An exposed protein strand poses an awkward chemical problem. Its backbone offers hydrogen bonds only to a partner in the right register, and its side chains can put greasy surface right beside charged groups that are comfortable in water. Our target, an excisionase family DNA binding protein from Nesterenkonia, presented such strands, flanked by loops and helices, and our binder was a nanobody. None of these designs was made or assayed, so every structure and binding effect here is a prediction.

The target sequence: MSRRTRNAVEVKDAAQMLASEHKPVSTSTVYRLIHKGELEAFKLTDGRTGKILIYEDSIEAFKTRRAVAVPYDRRRILELLAAP

The starting nanobody: QVQLQESGGGLVAAGGSLRLSCAASGNVSNINTMGWYRQAPGKERELVASINSFGGTNYADSVKGRFTISRDNAKNTVYLAMASLKPEDTAVYYCAAEVLKVLGSRRYQVEEERYWGQGTQVTVSS

Predicted structure:
Amino acid sequence: MSRRTRNAVEVKDAAQMLASEHKPVSTSTVYRLIHKGELEAFKLTDGRTGKILIYEDSIEAFKTRRAVAVPYDRRRILELLAAP
Amino acid sequence: QVQLQESGGGLVAAGGSLRLSCAASGNVSNINTMGWYRQAPGKERELVASINSFGGTNYADSVKGRFTISRDNAKNTVYLAMASLKPEDTAVYYCAAEVLKVLGSRRYQVEEERYWGQGTQVTVSS
């Protein structure tokens, strides 16, 4: 048996986390990514709402996979090597 | 506290089928994700299939198209239909359930606790 604590956010906040300075992200995109299995989410069932929450670490993992998937760009490669 | 009881394992010839079942009991109201893992001798336990409370499924690449996970929420039971079995599917199959405790609002703290069954042996002969 294992136990861990993770942070999760609502769909609107997930969209903000996925957005870049030049490209906003819609809540529809977040739902699509959840459906495709690209983001890890669950339904909050306490009380009367069916609110969907997305794990922050899955959002960051997705962003990392997306960044690594464009290693051909010389600028991108230099950014990855310079990261702490 | 959650207890998980697997059943349906056994010996089957290559190309055959089996259906595993896992019934959850105890404090089942907070179960979110249920699934199946397997562990062959000398290997790490690996995810086979999972199903969340939305009905969304996730499969290991090695079993896609051959295995189907399903869930009966009223019975707190998860099933794994295994078809076109291969010798490399031989392993102990473990049921798992993820229980969540969610605190806060807008930026939530989620405590995850994973419970395991005792496992059921699946052996696929060539």
């Amino acid at each position: 048996m294992s136990r861990r604590t993770r942070n999760a956010v609502e769909v609107k906040d997930a969209a903000q986390m996925l957005a870049s300075e030049h490209k906003p992200v819609s809540t529809s995109t977040v739902y699509r990514l959840i459906h495709k299995g690209e983001l890890e989410a669950f339904k909050l069932t306490d009380g009367r709402t069916g609110k969907i929450l997305i794990y922050e670490d899955s959002i960051e993992a997705f962003k990392t996979r997306r960044a690594v998937a464009v290693p051909y760009d010389r600028r991108r490669i230099l950014e990855l090597l310079a990261a702490p | 506290q959650v207890q998980l009881q697997e059943s349906g394992g056994g010996l089957v010839a290559a190309g055959g089928s089996l259906r595993l079942s896992c019934a959850a009991s105890g404090n089942v109201s907070n179960i979110n994700t249920m699934g199946w893992y397997r562990q062959a001798p000398g290997k790490e336990r690996e995810l086979v299939a999972s199903i969340n409370s939305f009905g969304g499924t996730n499969y290991a690449d090695s079993v896609k198209g051959r295995f189907t996970i399903s869930r009966d929420n009223a019975k707190n039971t998860v099933y794994l239909a295994m078809a076109s079995l291969k010798p490399e599917d031989t392993a102990v199959y473990y049921c798992a359930a993820e229980v969540l405790k969610v605190l806060g609002s807008r930026r939530y703290q989620v405590e995850e606790e994973r419970y395991w069954g005792q496992g059921t042996q699946v052996t696929v002969s060539s």

Numbering ran sequentially along each chain, without an antibody scheme. In the starting model, the binder's CDR3 lay along the target like an extra strand, with Tyr108, Val110 and Glu112 making backbone hydrogen bonds to the target's Ala8, Arg6 and Arg4. The binder's Phe54, Leu100, Val102 and Val110 gathered around the target's Phe42. Each round changed the best nanobody so far, which we will call the template.

## Round 1: Phe54 and Leu100

We began with Phe54 to Val in CDR2 and Leu100 to Val in CDR3, a pair that weakened predicted affinity for the target. Phe54 had rested against the target's Phe42, Lys43 and Ile52, whereas valine only grazed Lys43. Val100 likewise fell short of the contact leucine had made with Phe42. Both positions stayed hydrophobic, so the likely problem was reach, though we could not divide the blame. The template stood.

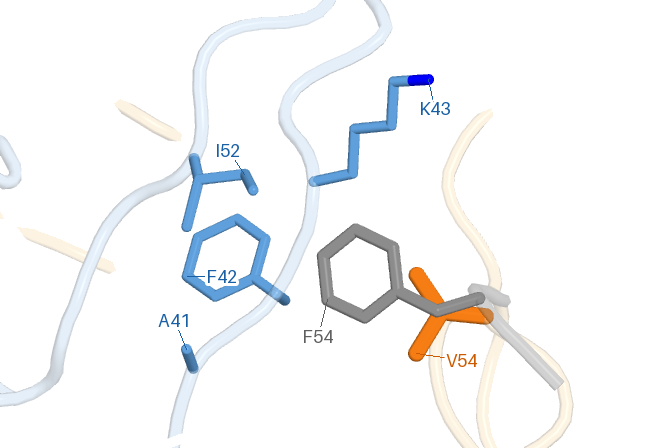
Phe54 to Val near the target's Ala41, Phe42, Lys43 and Ile52, with the old side chain gray, the new one orange and target residues blue. Throughout, dashed lines are the polar contacts of just the one model drawn; the text follows the consensus of the predictions, so the two can differ.

## Round 2: Glu98 and Arg107

With Glu98 to Leu and Arg107 to Lys, both in CDR3, the complex was predicted to hold together far less tightly than the template's. Glu98 had sat near a like charge, the target's Glu40, and Arg107 had formed a salt bridge with the target's Glu56. Removing a repulsion and conserving a charge sound harmless, yet the variant could not be placed reliably on the target. The old contacts did not explain this, and both changes were dropped.

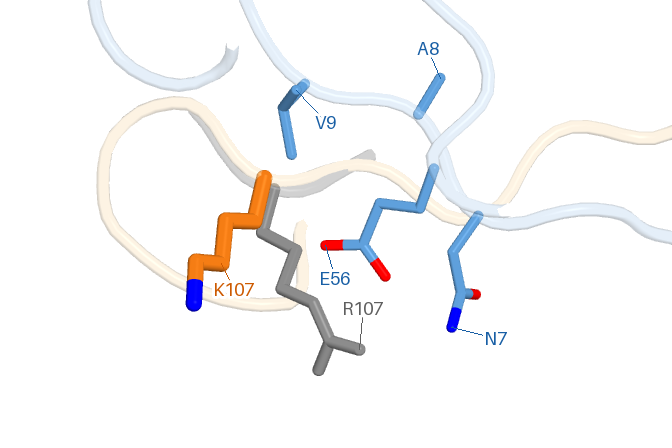
Arg107 to Lys, with the target's Asn7, Ala8, Val9 and Glu56.

## Round 3: Asn58

The Asn58 to Lys variant probably bound as strongly as the template, according to the prediction. Neither side chain at this CDR2 position kept hold of the target, so the added charge had no evident partner. Asn58 stayed.

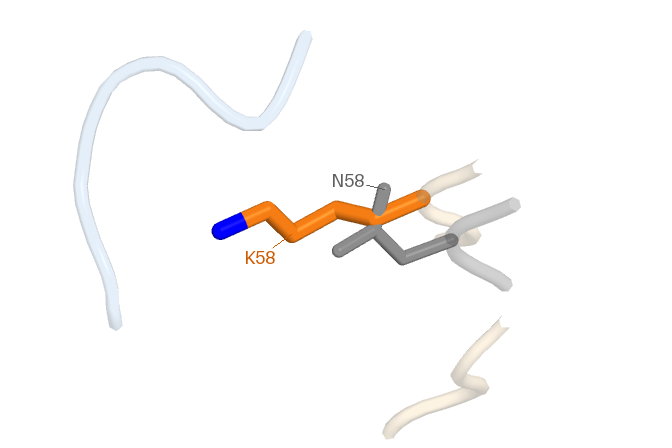
Asn58 to Lys, with no target residue close enough to draw.

## Round 4: Arg106, Tyr108 and Val110

Together, Arg106 to Trp, Tyr108 to Thr and Val110 to Glu sharply weakened predicted affinity. In this stretch of CDR3, Arg106 had paired with the target's Asp13. Tyr108 had lain against the target's Ala8, Glu10 and Leu53 and hydrogen bonded to Glu10 and Lys51, while Val110 had nestled against its Phe42 and Tyr55. No dependable binding geometry emerged. Losing a ring and putting a carboxylate against aromatic surface were both plausible causes, and we kept the template.

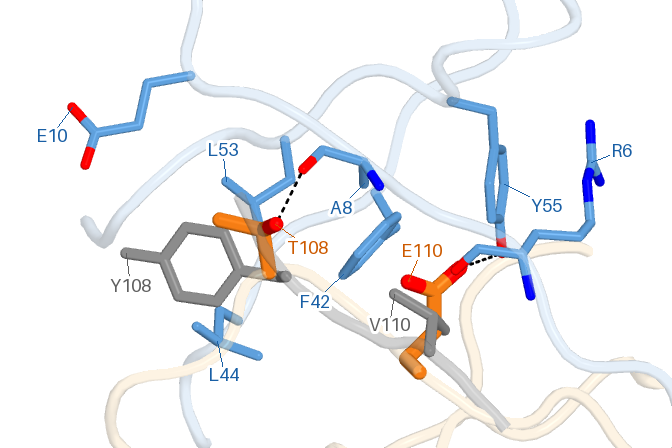
Val110 to Glu and Tyr108 to Thr, with the target's Arg6, Ala8, Glu10, Phe42, Leu44, Leu53 and Tyr55.

## Round 5: Asn32, Phe54 and Tyr108

Next came Asn32 to Pro, Phe54 to Ser and Tyr108 to Val, one in each CDR, and the modelled complex was much less tight than the template's. Asn32 had only brushed the target's Phe42, but the other two changes removed aromatic rings with broad target contacts. That loss may be why the binder found no convincing position, although proline could also have distorted CDR1. Nothing was carried forward.

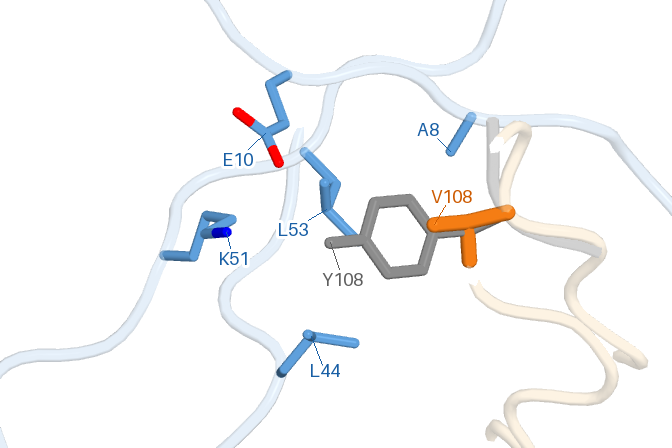
Tyr108 to Val, with the target's Ala8, Glu10, Leu44, Lys51 and Leu53.

## Round 6: Gln109 and Arg114

The variant with Gln109 to Lys and Arg114 to Met, both in CDR3, probably bound more strongly, by prediction, and became the template. Lys109 skimmed the target's Arg6 and Asn7 just as glutamine had. Arg114 had made a backbone hydrogen bond with the target's Ser2, while Met114 instead leaned on Leu81, near the target's C-terminus. Methionine suits a leucine neighbor, but neither change was tried alone, so the credit belonged to the pair.

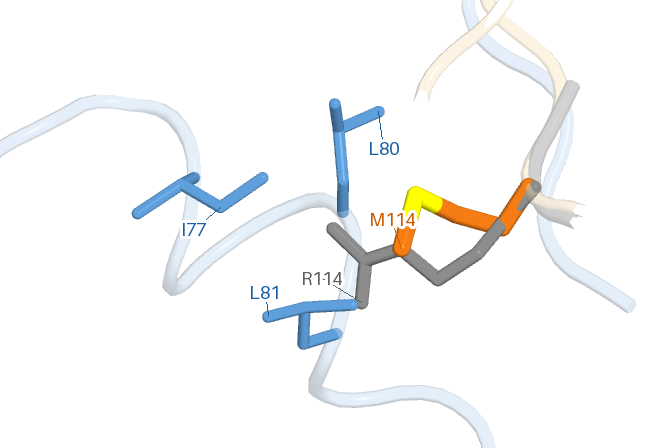
Arg114 to Met, with the old binder laid onto the new pose beside the target's Ile77, Leu80 and Leu81.

## Round 7: Asn58

Asn58 to Lys, tried on this new template, left predicted affinity as it was. Asn58 now rested against the target's Arg75, and lysine gave up that contact, as might be expected of a positive charge beside an arginine. The contact apparently mattered little, and the change was not kept.

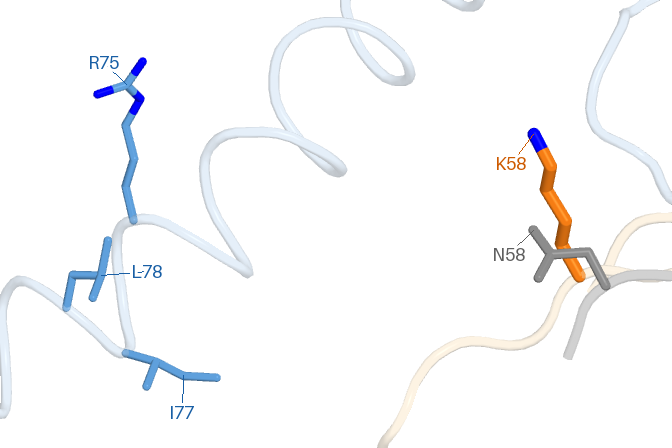
Asn58 to Lys, with the target's Arg75, Ile77 and Leu78.

## Round 8: Glu113

The complex with the Glu113 to Lys variant was computed to be about as tight as the template's. This CDR3 glutamate had made only glancing contact with the target's Ser2 and Arg3, and lysine made none that lasted. Indifference to a full charge reversal suggested a position at the margin of the interface. Glu113 remained.

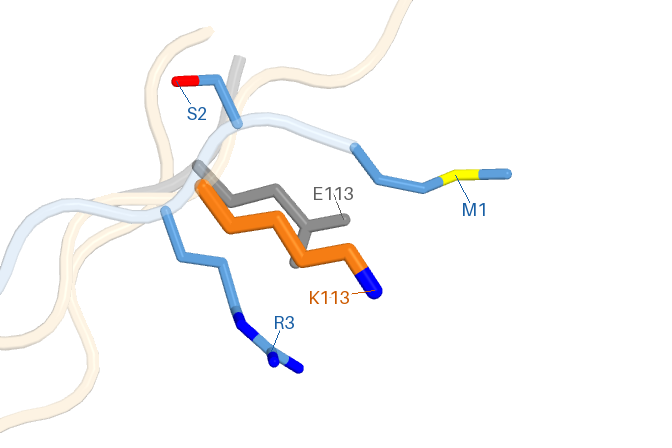
Glu113 to Lys, with the target's Met1, Ser2 and Arg3.

## Round 9: Asn32, Lys109 and Glu111

A variant combining Asn32 to Leu, Lys109 to Tyr and Glu111 to Asp probably bound far less strongly, the prediction said, and was set aside. The old contacts were all light: Asn32 with the target's Phe42, Lys109 with its Arg6 and Asn7, and Glu111 with its Arg4 and Thr5. They hardly explained why no trustworthy complex appeared. Positions 109 and 111 lay within the paired stretch of CDR3, so a disturbed backbone was one possibility.

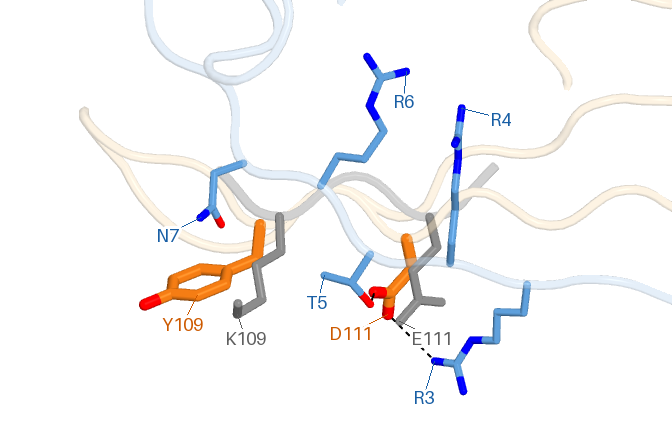
Glu111 to Asp and Lys109 to Tyr, with the target's Arg3, Arg4, Thr5, Arg6 and Asn7.

## Round 10: Arg106

Arg106 to Gly left predicted affinity essentially untouched. The salt bridge to the target's Asp13 disappeared, and glycine merely skirted that residue and Ala8 through Glu10. Meanwhile the binder's Arg107 settled against the target's Asn7, and Lys109 against its Thr5. Either those contacts compensated or the bridge was worth little, as is common for ion pairs exposed to water. The template stood.

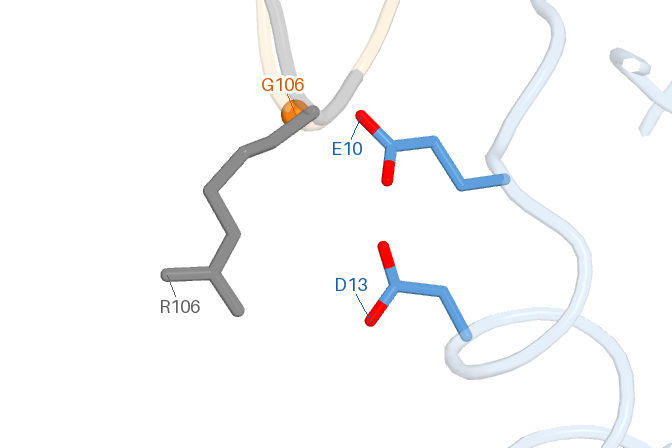
Arg106 to Gly, with the target's Glu10 and Asp13.

## Round 11: Gly56

With Gly56 to Val in CDR2, the complex was predicted to be tighter than the template's. Glycine had made no lasting contact, whereas valine reached the target's His35, in a helix, and Gly37, in the loop beyond. A compact nonpolar side chain seems to have covered surface that had gone unused. Elsewhere, the binder's Asn32 closed onto the target's Phe42, Glu98 came near the target's Glu40, and Arg106 lost its bridge to Asp13. Here a single change earned the credit, and Val56 entered the template.

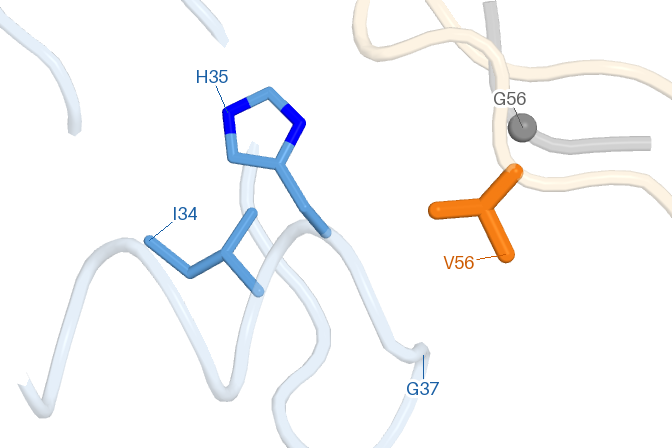
Gly56 to Val, with the target's Ile34, His35 and Gly37.

## Round 12: Glu98

The Glu98 to Leu variant, in the prediction, probably bound as strongly as the template. Leucine removed the like charge beside the target's Glu40 and touched its Leu81. Both looked favorable, but neither yielded a net gain, so the repulsion was presumably mild. We retained Glu98.

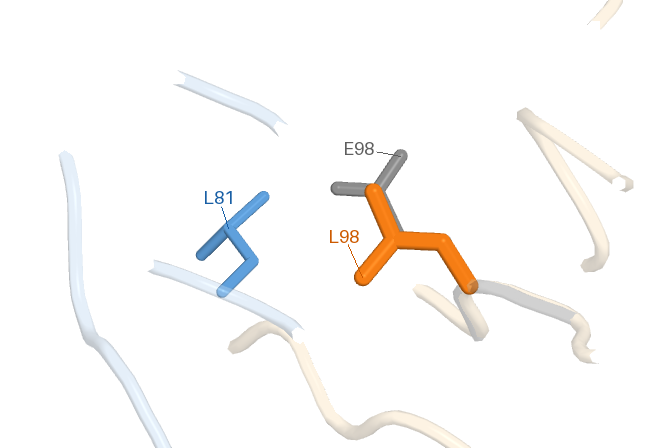
Glu98 to Leu, with the old binder laid onto the new pose beside the target's Leu81.

## Round 13: Asn32 and Tyr108

Asn32 to Ile with Tyr108 to Leu greatly weakened predicted affinity, and both were discarded. Asn32 had been lying against the target's Phe42, and Tyr108 against its Ala8, Glu10 and Leu53, with a hydrogen bond to Glu10. The variant had no reliable placement. Both replacements were greasy and lacked the polar groups of the originals, but this round could not say which mattered.

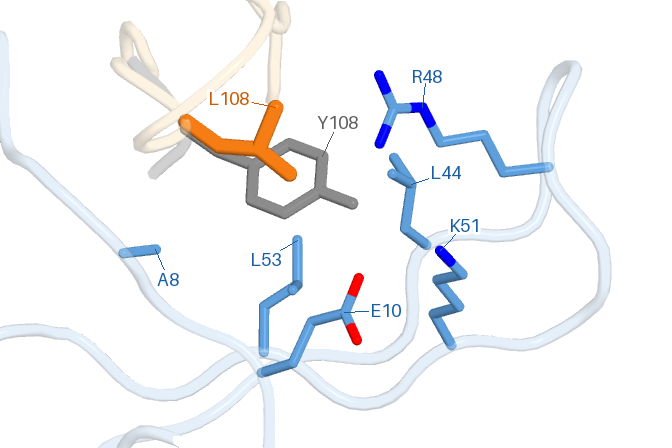
Tyr108 to Leu, with the target's Ala8, Glu10, Leu44, Arg48, Lys51 and Leu53.

## Round 14: Glu98 and Met114

Combining Glu98 to Leu with Met114 to Glu gave a modelled complex about as tight as the template's. Leu98 again removed the like charge near the target's Glu40, this time finding no partner. Met114 had by now no persistent contact, and Glu114 restored the backbone hydrogen bond to the target's Ser2, while Asn32 slipped off the target's Phe42. This cast doubt on the Leu81 contact of round 6 as a lasting anchor. The template was unchanged.

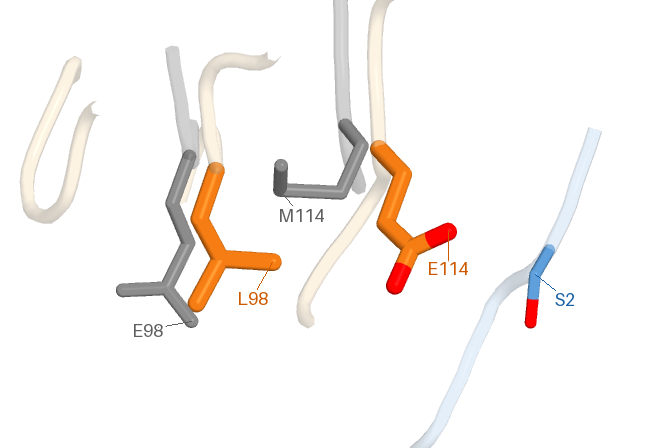
Met114 to Glu and Glu98 to Leu, with the target's Ser2.

## Round 15: Asn30 and Arg107

The variant carrying Asn30 to Asp and Arg107 to Leu was expected to bind about as strongly as the template. In CDR1, Asn30 had been free of the target, and aspartate only just reached its Thr45. Leu107 traded the salt bridge with the target's Glu56 for contact with its Asn7, and Arg106 regained its bridge to Asp13. So position 107 did not seem to need a positive charge, which left round 2 still unexplained. Neither change was kept.

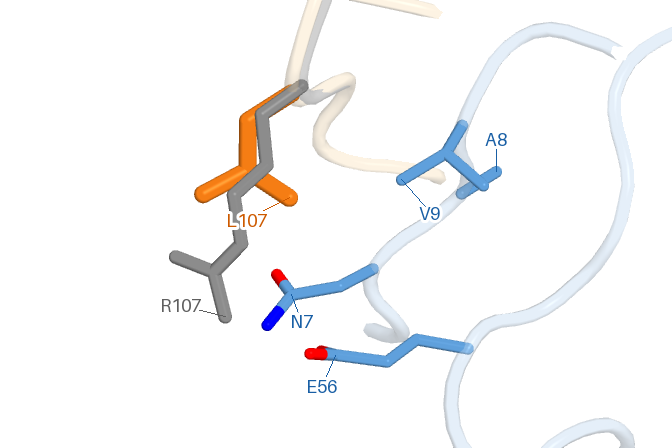
Arg107 to Leu, with the target's Asn7, Ala8, Val9 and Glu56.

## Round 16: Asn32, Thr33 and Ser53

Asn32 to Asp and Thr33 to Pro in CDR1, with Ser53 to Val in CDR2, improved predicted affinity, and all three joined the template. Asp32 kept the contact with the target's Phe42, and Pro33, like threonine, stayed clear of the target. Where Ser53 had grazed the target's Phe42 and Lys43, valine sat firmly against Lys43, whose long carbon chain can suit a nonpolar neighbor. The binder's Asn30 also gained a hydrogen bond to the backbone of the target's Thr45, and Glu98 was no longer close to Glu40. Proline may have helped shape CDR1, but no change was isolated.

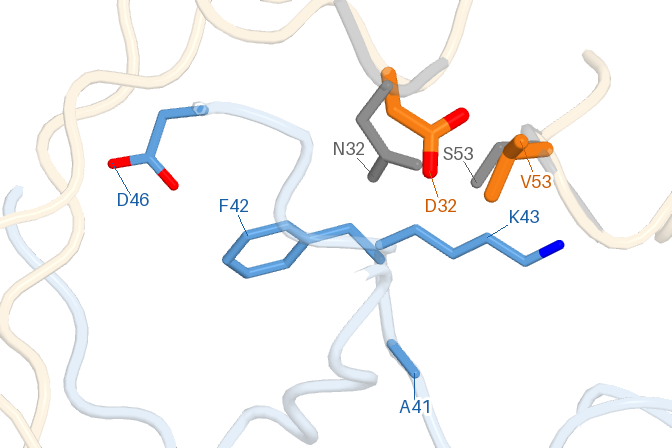
Asn32 to Asp and Ser53 to Val, with the target's Ala41, Phe42, Lys43 and Asp46.

## Round 17: Lys101

The complex with the Lys101 to Ala variant was predicted to be as tight as the template's. Although this CDR3 residue lay between Leu100 and Val102, neither lysine nor alanine engaged the target, so its side chain presumably pointed away. Lys101 stayed.

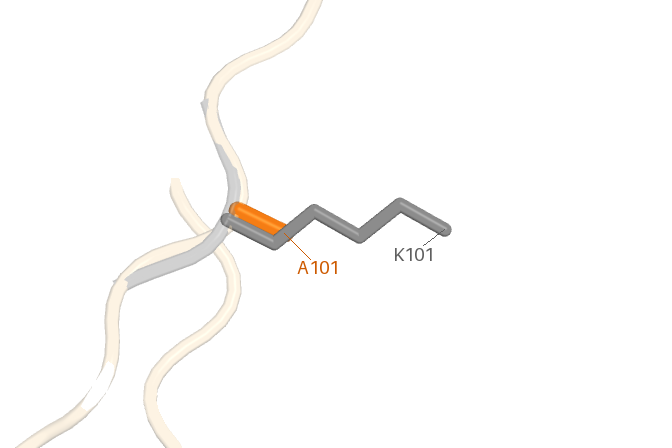
Lys101 to Ala, with no target residue near enough to draw.

## Round 18: Asn30, Leu100 and Arg106

With Asn30 to Asp, Leu100 to Phe and Arg106 to Tyr, the variant probably bound less strongly, by prediction, and was dropped. Unlike in round 15, Asn30 now had hydrogen bonds to lose, to the target's Thr45 and its backbone. Aspartate, whose side chain cannot donate one, lost touch altogether. Phe100 still met the target's Phe42, but Asp32 no longer did, perhaps crowded out by the ring. Tyr106 stayed as peripheral as arginine, skimming the target's Asp13, and Glu112 gained contact with the target's Tyr55. The lost hydrogen bonds and the crowding were both reasonable suspects.

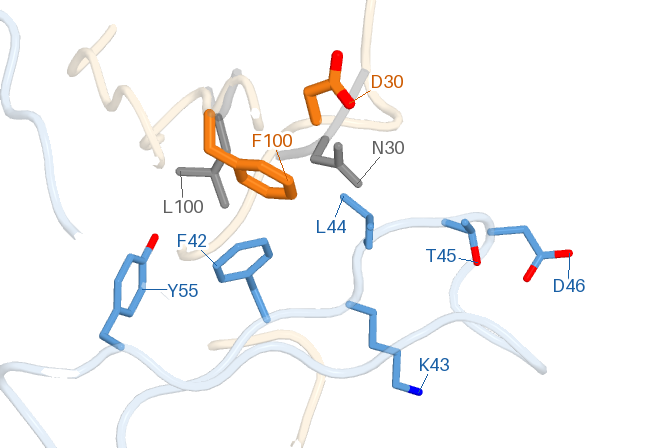
Asn30 to Asp and Leu100 to Phe, with the target's Phe42, Lys43, Leu44, Thr45, Asp46 and Tyr55.

## Round 19: Tyr108

Tyr108 to Leu, on its own, severely weakened predicted affinity and was not kept. Leucine preserved the backbone hydrogen bond with the target's Ala8 and the contact with its Leu53. It lost the packing against Ala8 and Glu10, and the hydrogen bonds to Glu10 and Lys51. Backbone pairing and hydrophobicity were evidently not enough without the broad ring and its hydroxyl. That reading also fitted rounds 4, 5 and 13, where threonine, valine or leucine replaced this tyrosine.

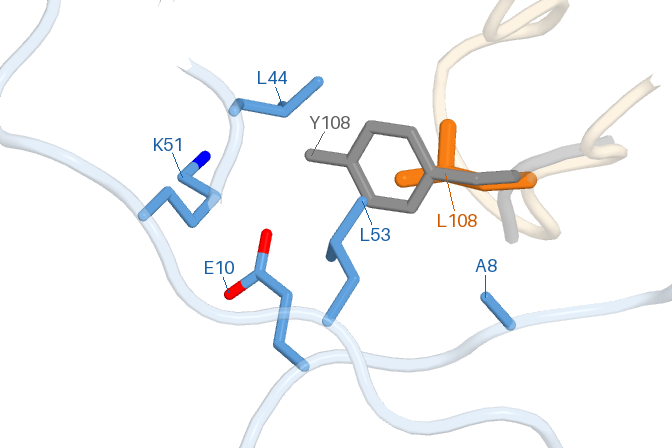
Tyr108 to Leu, with the target's Ala8, Glu10, Leu44, Lys51 and Leu53.

The best design overall was the template from round 16: QVQLQESGGGLVAAGGSLRLSCAASGNVSNIDPMGWYRQAPGKERELVASINVFGVTNYADSVKGRFTISRDNAKNTVYLAMASLKPEDTAVYYCAAEVLKVLGSRRYKVEEEMYWGQGTQVTVSS

It carried Asn32 to Asp, Thr33 to Pro, Ser53 to Val, Gly56 to Val, Gln109 to Lys and Arg114 to Met. Its predicted binding was far better than that of the starting nanobody, though confidence in the modelled interface was only moderate.

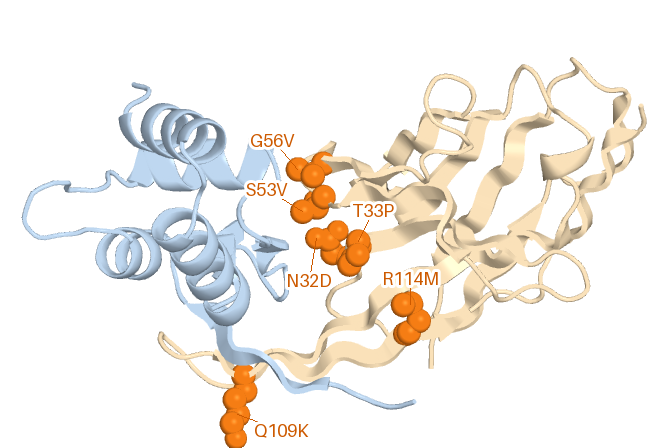
The whole final complex, with the target pale blue, the binder pale orange and side chains that differ from the start as orange spheres.

So what did this target want? The predictions favored a CDR3 paired with the backbone of the target's Arg4, Arg6 and Ala8. Along that stretch, the clearest requirement was tyrosine at binder position 108, covering the target's Leu53 while hydrogen bonding to its Glu10 and Lys51. Val110 supplied nonpolar contact with the target's Phe42 and Tyr55, and Glu112, never varied, paired with its Arg6 and hydrogen bonded to Tyr55.

Around the target's Phe42, they favored well-fitted hydrophobic side chains: the binder's Phe54, Leu100 and Val102, although the evidence at 54 and 100 came from combined changes and 102 was never tested. Valine at binder position 56, reaching the target's His35 and Gly37, was the one gain shown in isolation. Val53 against the target's Lys43, with Asp32 and Pro33, helped as a group, and Asn30 then offered hydrogen bonds to the target's Thr45.

Changes of charge at binder positions 58, 98, 101, 106 and 113 made little predicted difference when tried alone. What the predictions argued against was replacing Tyr108 with a smaller, nonaromatic residue and, less certainly, shrinking Phe54, resizing Leu100, putting a charge at 110 or placing a nonpolar residue at 32.